# Editing an antibody against a glutaredoxin domain

The target is a glutaredoxin domain-containing protein from Candidatus Schekmanbacteria: MNYDGILFLLRNDKKFCPNCEELRSIWLQNNLSKKIEIKHIDWEDRSEVIKALGEKGCPQFQILTDDKIPGIEVKEYNRNRYLTSVYDISLWWNKKYGAPVRASKE

The starting binder is an antibody Fv: VH: EVQLVESGGGVVQPGGSLRLSCVASGFTSKDDGMNWVRQAPGKGLEWVAFVYYGNRFIYYAESVRGRFTISRDDSKNTVFLQMDSLRPEDTAIYYCAKTLFDSESGRIYFVLDHWGQGTLVTVSS VL: QSALTQPASVSGSPGQSITISCTGTTSDIEYSGFFSWYQQHPGKAPKAIIFDVSKRPSGISNRFSGSKFGNTASLTISGLQAEDEADYYCAAYTFVSPNLFGGGTKVTVL

In silico complex, binder last:
């Protein structure tokens, strides 16, 4: 399976993550399941996302392609390219797949 | 006390459309989700759609995706279900239901802790 | 799509305890911490009786208890009474749905 990226989301078993759910809803409603893999991160165990991307927050989106999209500041950790804001992630998905963009950068 | 009242059900031919409404009262809604759940005659419960406060994010059951649209007008505490391209298998009682928000912890549980009385939709040829 | 599997019916005599099982795939259960049970009497809307596996909403009798082991959740009704005769549904928050319902279990009080 060749994914274009990995979306790291908080598992909503203890705390509710609205940003995670916003991206999950875009991912589901725009048929991105064959393009983007979702990995669930436990509230108490952030080790997988920290190892991959160097930050414990969720959501995070790791880019696995060479795509360069103007206007998006891509972060890097151990040669892994990634985005951490819902706006930047949804914009990347918009430019690549035509999915909706979050209206606010906040 | 939370109260949910559905309306807009009726009889429609296959391929037709209906718009359901659910008026909510008795709660603060800034961090809640509203749902439609249906029950065909003699059958079990089937979740249909979910919308979060401010229409921020929405989920649909696969069986209705592309045909049904959920939305909410938070200024009127009203949730809508626009049902297009209706089929006989959409015949059911449609309930409006509220997701539990715990204001003390700030946690949303996905349990449906309040339900309306339901409104009947019949799709017959 | 994954389904939550419940027995079609369970029966018991007044005063007995009964248990209703609810089994999903491992991914459906392991994803969700929001496992719930609903009671529905004929002609009425469903009512939540258990949420978050084992918690009871206000006003729900302590005769109702919930638990989970592996990929199976259980609802236990102790001290069975005639008014417990109803349909019971389990539900879970899953990867693709905020509420996936089981097929329902009819409880009969003999």
């Amino acid at each position: 399976m060749n994914y274009d990226g990995i979306l790291f989301l908080l598992r909503n078993d203890k705390k509710f993550c609205p940003n995670c759910e916003e991206l999950r809803s875009i991912w589901l409603q725009n048929n991105l399941s064959k393009k983007i893999e979702i990995k669930h991160i436990d509230w108490e165990d952030r080790s997988e996302v920290i190892k991959a991307l160097g930050e414990k927050g969720c959501p995070q989106f790791q880019i696995l392609t060479d795509d360069k999209i103007p206007g998006i500041e891509v972060k890097e950790y151990n040669r892994n390219r990634y985005l951490t804001s819902v706006y930047d992630i949804s914009l990347w998905w918009n430019k690549k797949y035509g999915a909706p963009v979050r209206a606010s950068k906040e | 006390e939370v109260q949910l009242v559905e309306s807009g059900g009726g009889v429609v031919q296959p391929g037709g459309s209906l718009r359901l409404s659910c008026v909510a009262s008795g709660f603060t809604s800034k961090d809640d989700g509203m749902n439609w759940v249906r029950q065909a005659p003699g059958k079990g419960l089937e979740w249909v759609a979910f919308v979060y406060y401010g229409n921020r994010f929405i989920y649909y059951a696969e069986s209705v995706r592309g045909r049904f649209t959920i939305s909410r007008d938070d200024s009127k505490n009203t949730v809508f279900l626009q049902m297009d391209s209706l089929r006989p298998e959409d015949t059911a009682i449609y309930y409006c239901a509220k997701t539990l928000f715990d204001s003390e912890s700030g946690r949303i549980y996905f349990v449906l802790d309040h339900w309306g009385q339901g409104t009947l939709v019949t799709v017959s040829s | 799509q994954s389904a939550l599997t419940q027995p079609a019916s369970v029966s018991g005599s007044p005063g007995q305890s009964i248990t209703i099982s609810c089994t999903g795939t491992t991914s459906d259960i392991e994803y969700s911490g929001f496992f719930s049970w609903y009671q529905q009497h004929p002609g009425k809307a469903p009512k939540a009786i258990i949420f978050d596996v084992s918690k009871r909403p206000s006003g729900i009798s302590n005769r109702f208890s919930g638990s989970k082991f592996g990929n199976t959740a259980s609802l236990t009704i102790s001290g069975l009474q005639a008014e417990d005769e109803a349909d019971y549904y389990c539900a879970a928050y899953t990867f693709v749905s905020p509420n996936l319902f089981g097929g329902g279990t009819k409880v009969t009080v003999l």

The site includes a target loop carrying N12, K14 and F16, and a helix carrying P18, N19, E21, E22 and R24. The antibody meets it mainly through CDRs H2, H3, L1 and L3. Numbering runs sequentially along each chain.

Every structure and change in binding here is computed, not measured. Each variant is compared with the working design, the best so far.

## 1. Heavy 110

Does F to W at heavy position 110 lose or gain affinity? It is predicted to gain.

In CDR-H3, F110 packs against target F16, whereas tryptophan lies against target E21. Its larger ring may fill the space better, although heavy R65 and light Y31 lose hydrogen bonds to the target. The edit is carried forward.

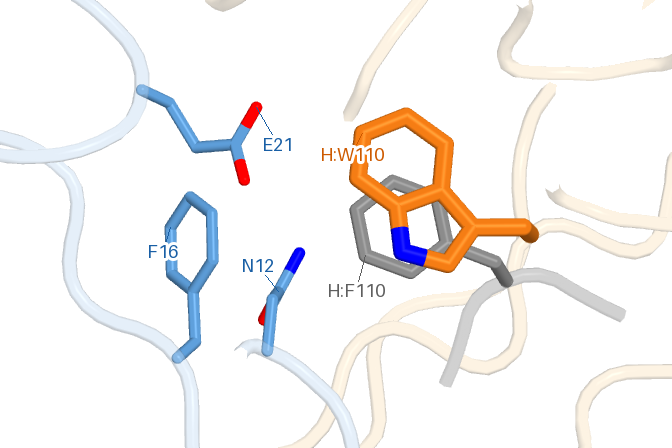
F to W at heavy 110 beside target N12, F16 and E21, with the old side chain gray, the new orange and target residues blue. Throughout, dashed lines are the polar contacts of just the one model drawn; the text goes by what most predictions agree on, which may be fewer bonds.

## 2. Light 29

How does I to V at light position 29 change binding? Predicted binding stays about the same.

Neither residue makes lasting contact with the target from this CDR-L1 position, so trimming one carbon probably matters little. The working design keeps isoleucine.

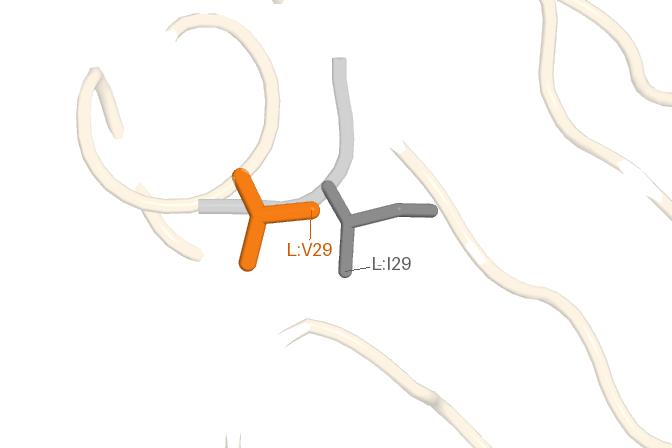
I to V at light 29, with no target residue near enough to draw.

## 3. Heavy 101

Does F to M at heavy position 101 improve binding, or is it a liability? Neither; it is modelled as roughly neutral.

This CDR-H3 phenylalanine has no persistent target contact, and the flexible methionine only grazes target F16, apparently too lightly to help. Phenylalanine stays.

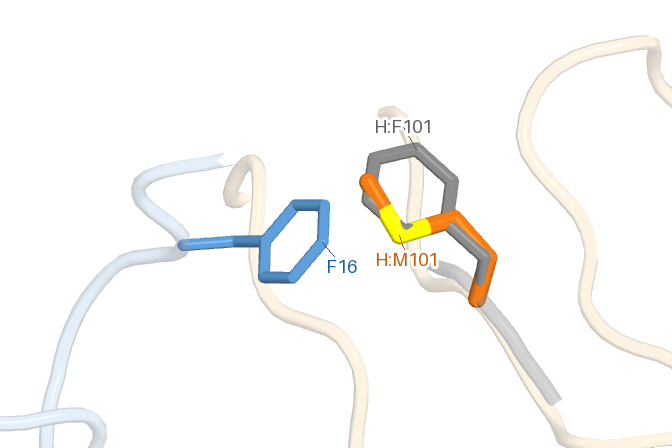
F to M at heavy 101 beside target F16.

## 4. Heavy 52

Is Y to S at heavy position 52 a gain-of-affinity edit? No, it reduces predicted affinity.

The CDR-H2 tyrosine rests against target F16, while the short serine loses contact. Heavy R56 is no longer close to the like-charged target R102, but any relief seems outweighed by the lost aromatic packing. Tyrosine stays.

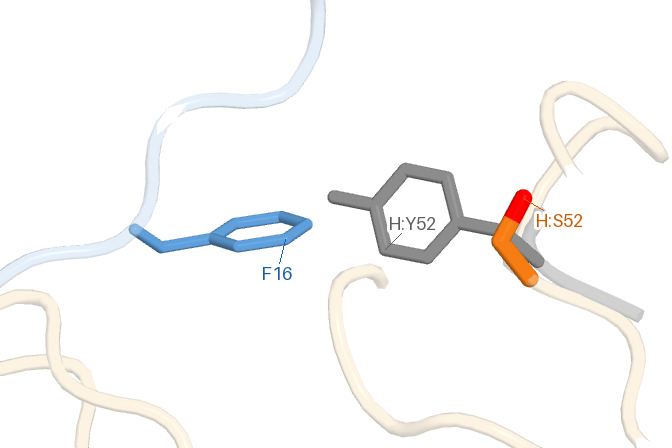
Y to S at heavy 52 beside target F16.

## 5. Heavy 56

Does R to N at heavy position 56 make a weaker or stronger partner? Far weaker, the prediction says.

From CDR-H2, arginine lies against target P18, hydrogen-bonds to N19 and forms a salt bridge with E22. The variant cannot be placed reliably on the target, so its contacts are unknown. Asparagine presumably lacks the necessary reach and charge. Arginine stays.

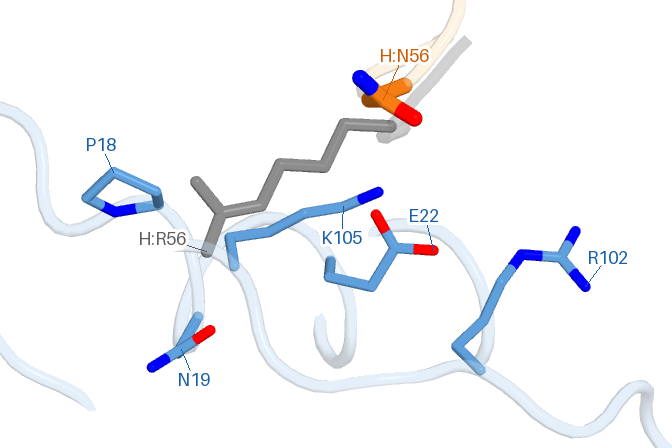
R to N at heavy 56 near target P18, N19, E22, R102 and K105.

## 6. Heavy 108

True or false: does I to P at heavy position 108 strengthen binding? True, predicted binding improves.

Both residues pack against target F16, so the contacts do not explain the gain. Proline restricts the backbone and may hold CDR-H3 in a suitable shape. It joins the working design.

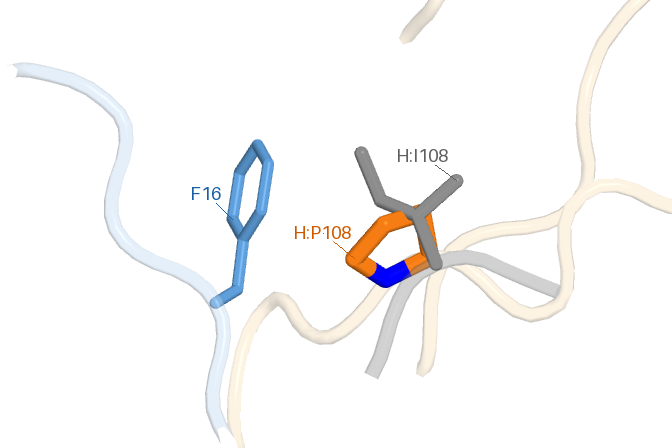
I to P at heavy 108 beside target F16.

## 7. Heavy 56 and 57, light 32

Is affinity lost or gained with R to K at heavy position 56, F to L at heavy 57 and S to H at light 32? The prediction is a large loss.

No dependable pose emerges. Lysine keeps the charge that suits target E22 but lacks arginine's broad hydrogen-bonding group. Leucine removes a ring lying against target F16, E21 and E22, and histidine enlarges a CDR-L1 residue that just brushes target D13. The effects cannot be separated, and none of the edits is kept.

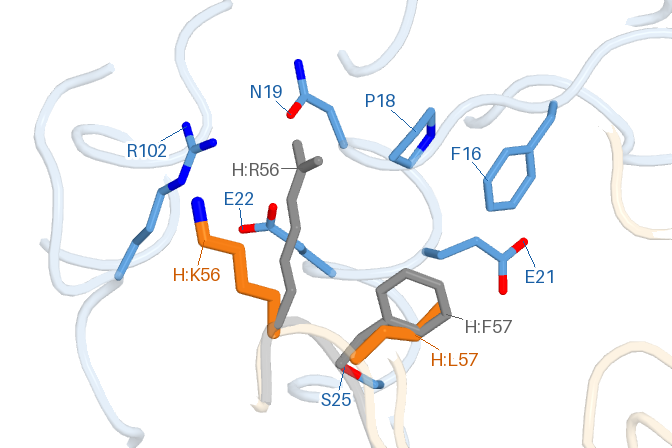
F to L at heavy 57 and R to K at heavy 56, laid onto the earlier pose near target F16, P18, N19, E21 and E22.

## 8. Heavy 59 and 106, light 93

How does binding change with Y to L at heavy position 59, G to R at heavy 106 and Y to E at light 93? Together they erode predicted binding.

Both tyrosines hydrogen-bond to target E21 and R24, and light Y93 also to N12. Leucine keeps only packing with target S25, and glutamate merely skims N12. Arginine loses glycine's faint contact with target F16. New contacts elsewhere apparently cannot repay the lost network, though no single edit can be blamed. The working design stands.

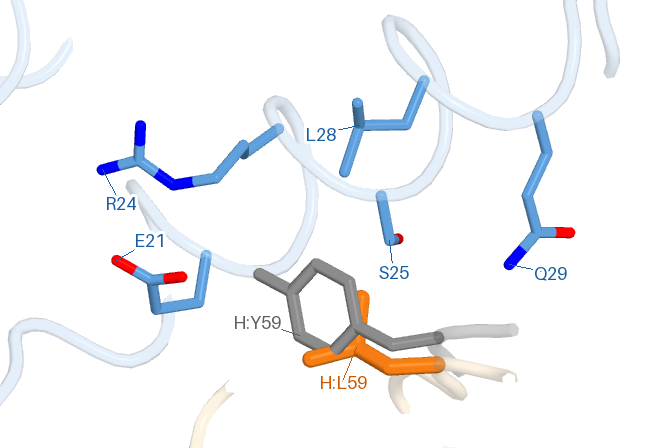
Y to L at heavy 59 near target E21, R24, S25, L28 and Q29.

## 9. Heavy 56 and 108, light 95

Are R to P at heavy position 56, P to E at heavy 108 and F to E at light 95 an improvement or a liability? As a set, they are a large predicted liability.

The binding pose becomes uncertain. Proline cannot form the salt bridge with target E22, and the glutamates put charge where nonpolar rings met target F16 and H40. Any of these could contribute. All are discarded.

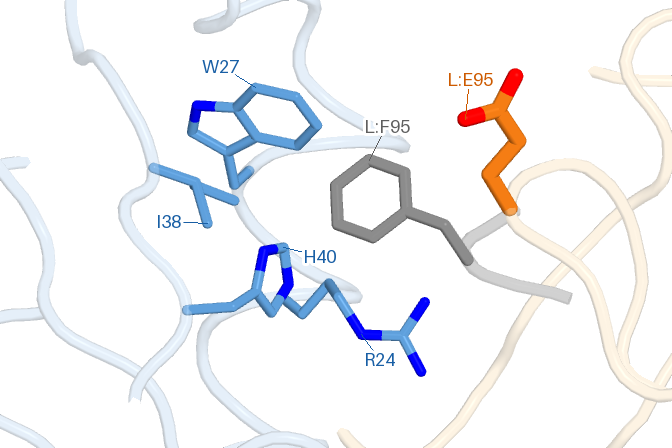
F to E at light 95, laid onto the earlier pose near target R24, W27, I38 and H40.

## 10. Heavy 57 and 108, light 32

Do F to I at heavy position 57, P to L at heavy 108 and S to R at light 32 raise affinity? No, predicted affinity falls sharply.

There is no trustworthy pose, even with heavy R56 intact. Two heavy-chain contacts with target F16 are altered at once, and arginine adds bulk beside target D13. Poorer fit is plausible, but the cause is not isolated. The working design stands.

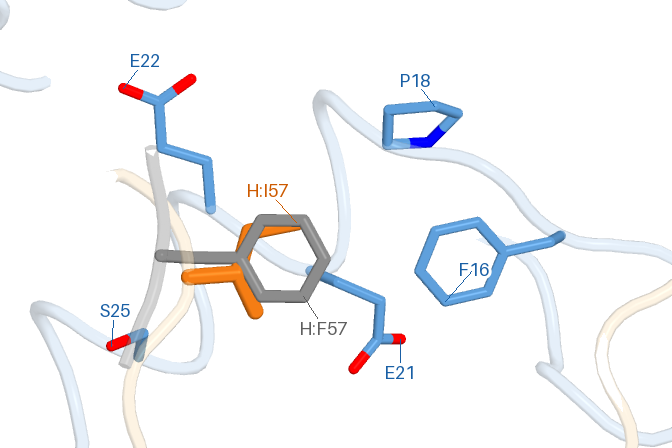
F to I at heavy 57 near target F16, P18, E21, E22 and S25.

## 11. Heavy 56 and 59, light 32

Do R to Q at heavy position 56, Y to W at heavy 59 and S to E at light 32 make a weaker or stronger partner? A much weaker one is predicted.

The pose is again unresolved. Glutamine has no charge for target E22, tryptophan lacks tyrosine's hydroxyl for E21, and glutamate might repel D13. These possibilities remain untested singly, and nothing is kept.

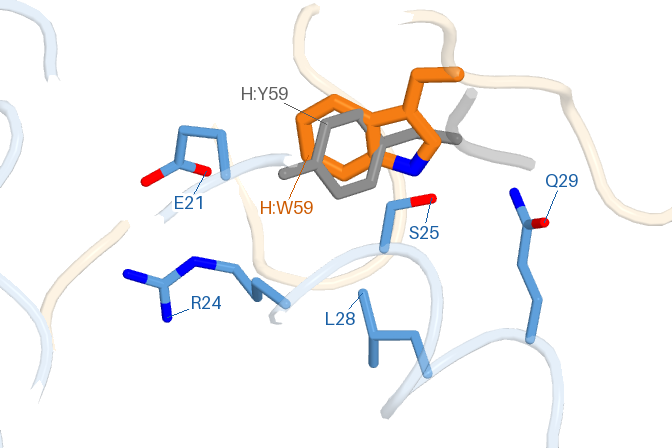
Y to W at heavy 59 near target E21, R24, S25, L28 and Q29.

## 12. Heavy 56

True or false: does R to I at heavy position 56 strengthen binding? False; modelled binding is far weaker.

No reliable pose is found. Isoleucine could offer nonpolar surface to target P18, but its side chain cannot hydrogen-bond to N19 or pair with E22. As with asparagine, losing arginine's long, charged side chain seems costly. Arginine stays.

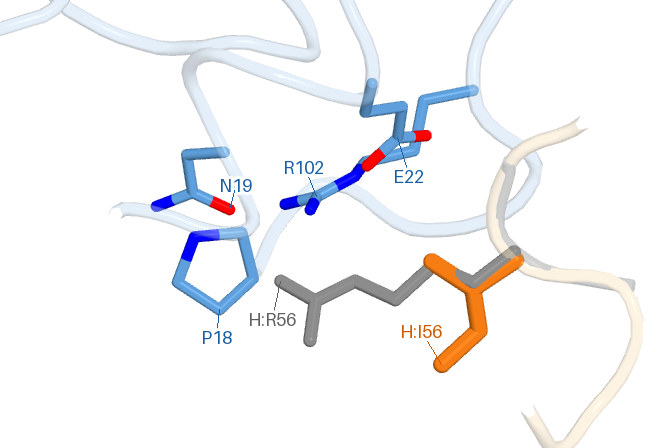
R to I at heavy 56 near target P18, N19, E22 and R102.

## 13. Heavy 107, light 93 and 95

Is affinity lost or gained with R to E at heavy position 107, Y to R at light 93 and F to L at light 95? The combination is predicted to gain.

The pose shifts. Heavy R107 only grazed target K14 and F16, whereas glutamate forms a salt bridge with K15 and packs against W43. An acid plausibly suits this lysine-bearing loop. Heavy P108 also gains a backbone hydrogen bond with target F16.

In CDR-L3, position 93 trades its hydrogen bonds for packing against target N12 and D13, despite the like-charged R24 nearby. Position 95 loses its contacts with target R24 and H40. No edit can be credited alone, and all three are carried forward.

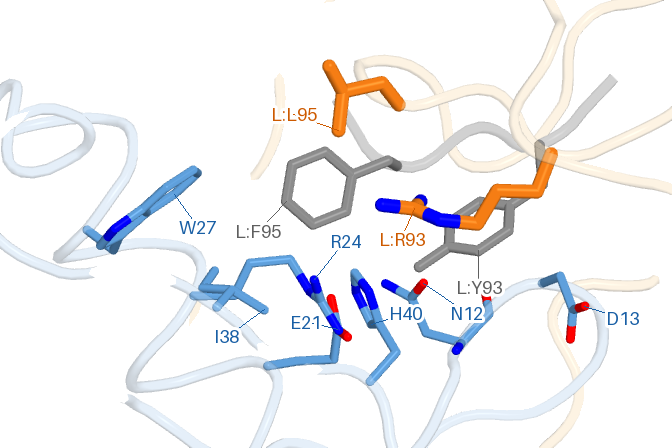
Y to R at light 93 and F to L at light 95 near target N12, D13, E21, R24 and H40.

## 14. Heavy 101

How does F to M at heavy position 101 change binding in the updated working design? It erodes predicted binding.

Neither residue holds a target contact, yet heavy E107 loses target K15's salt bridge and its packing on W43, and heavy Y52 leaves target P18. Contacts gained elsewhere apparently fall short. An edit that was neutral earlier may now unsettle CDR-H3 indirectly. Phenylalanine stays.

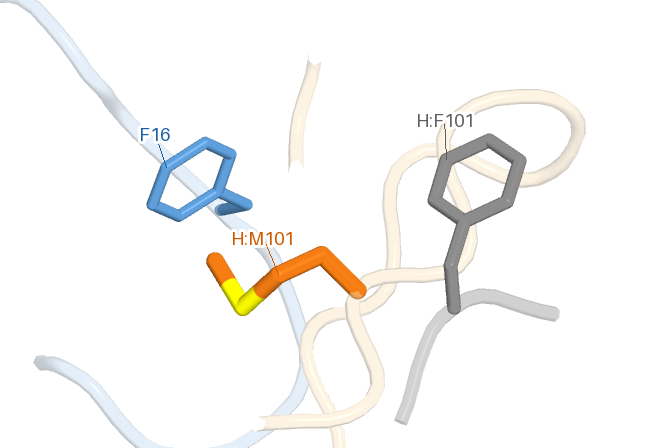
F to M at heavy 101 near target F16, with the old binder laid onto the new pose.

## What this target wants

The best design is variant 13: VH: EVQLVESGGGVVQPGGSLRLSCVASGFTSKDDGMNWVRQAPGKGLEWVAFVYYGNRFIYYAESVRGRFTISRDDSKNTVFLQMDSLRPEDTAIYYCAKTLFDSESGEPYWVLDHWGQGTLVTVSS VL: QSALTQPASVSGSPGQSITISCTGTTSDIEYSGFFSWYQQHPGKAPKAIIFDVSKRPSGISNRFSGSKFGNTASLTISGLQAEDEADYYCAARTLVSPNLFGGGTKVTVL

It carries heavy E107, P108 and W110 with light R93 and L95. Its predicted binding is far better than the starting design's, with moderate confidence in the interface.

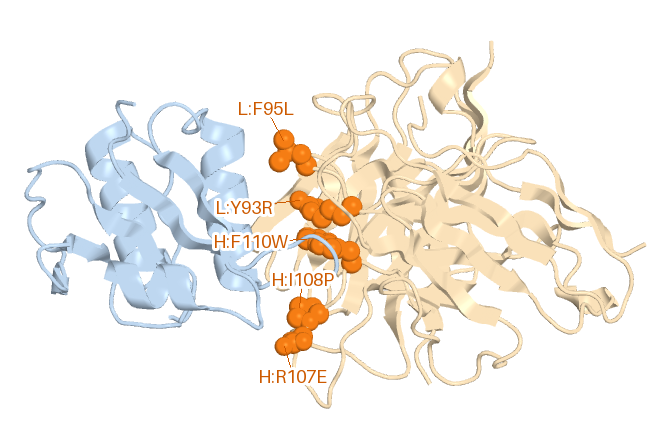
The final complex, target pale blue and binder pale orange, with side chains changed from the start as orange spheres.

The predictions favor surrounding target F16 with rings: heavy Y52, F57, P108 and W110. They favor arginine at heavy 56, pairing with target E22 and hydrogen-bonding to N19. Heavy Y59 supplies a hydrogen bond to target E21, although it and F57 were changed only in combinations.

The final model also matches target lysines with acids, heavy E107 to K15 and light D52 to K14. Light R93 and L95 are supported only together with heavy E107.

The predictions argue against replacing heavy R56, shrinking heavy Y52 to serine, or assuming that a residue without target contacts, such as heavy F101, is free to change.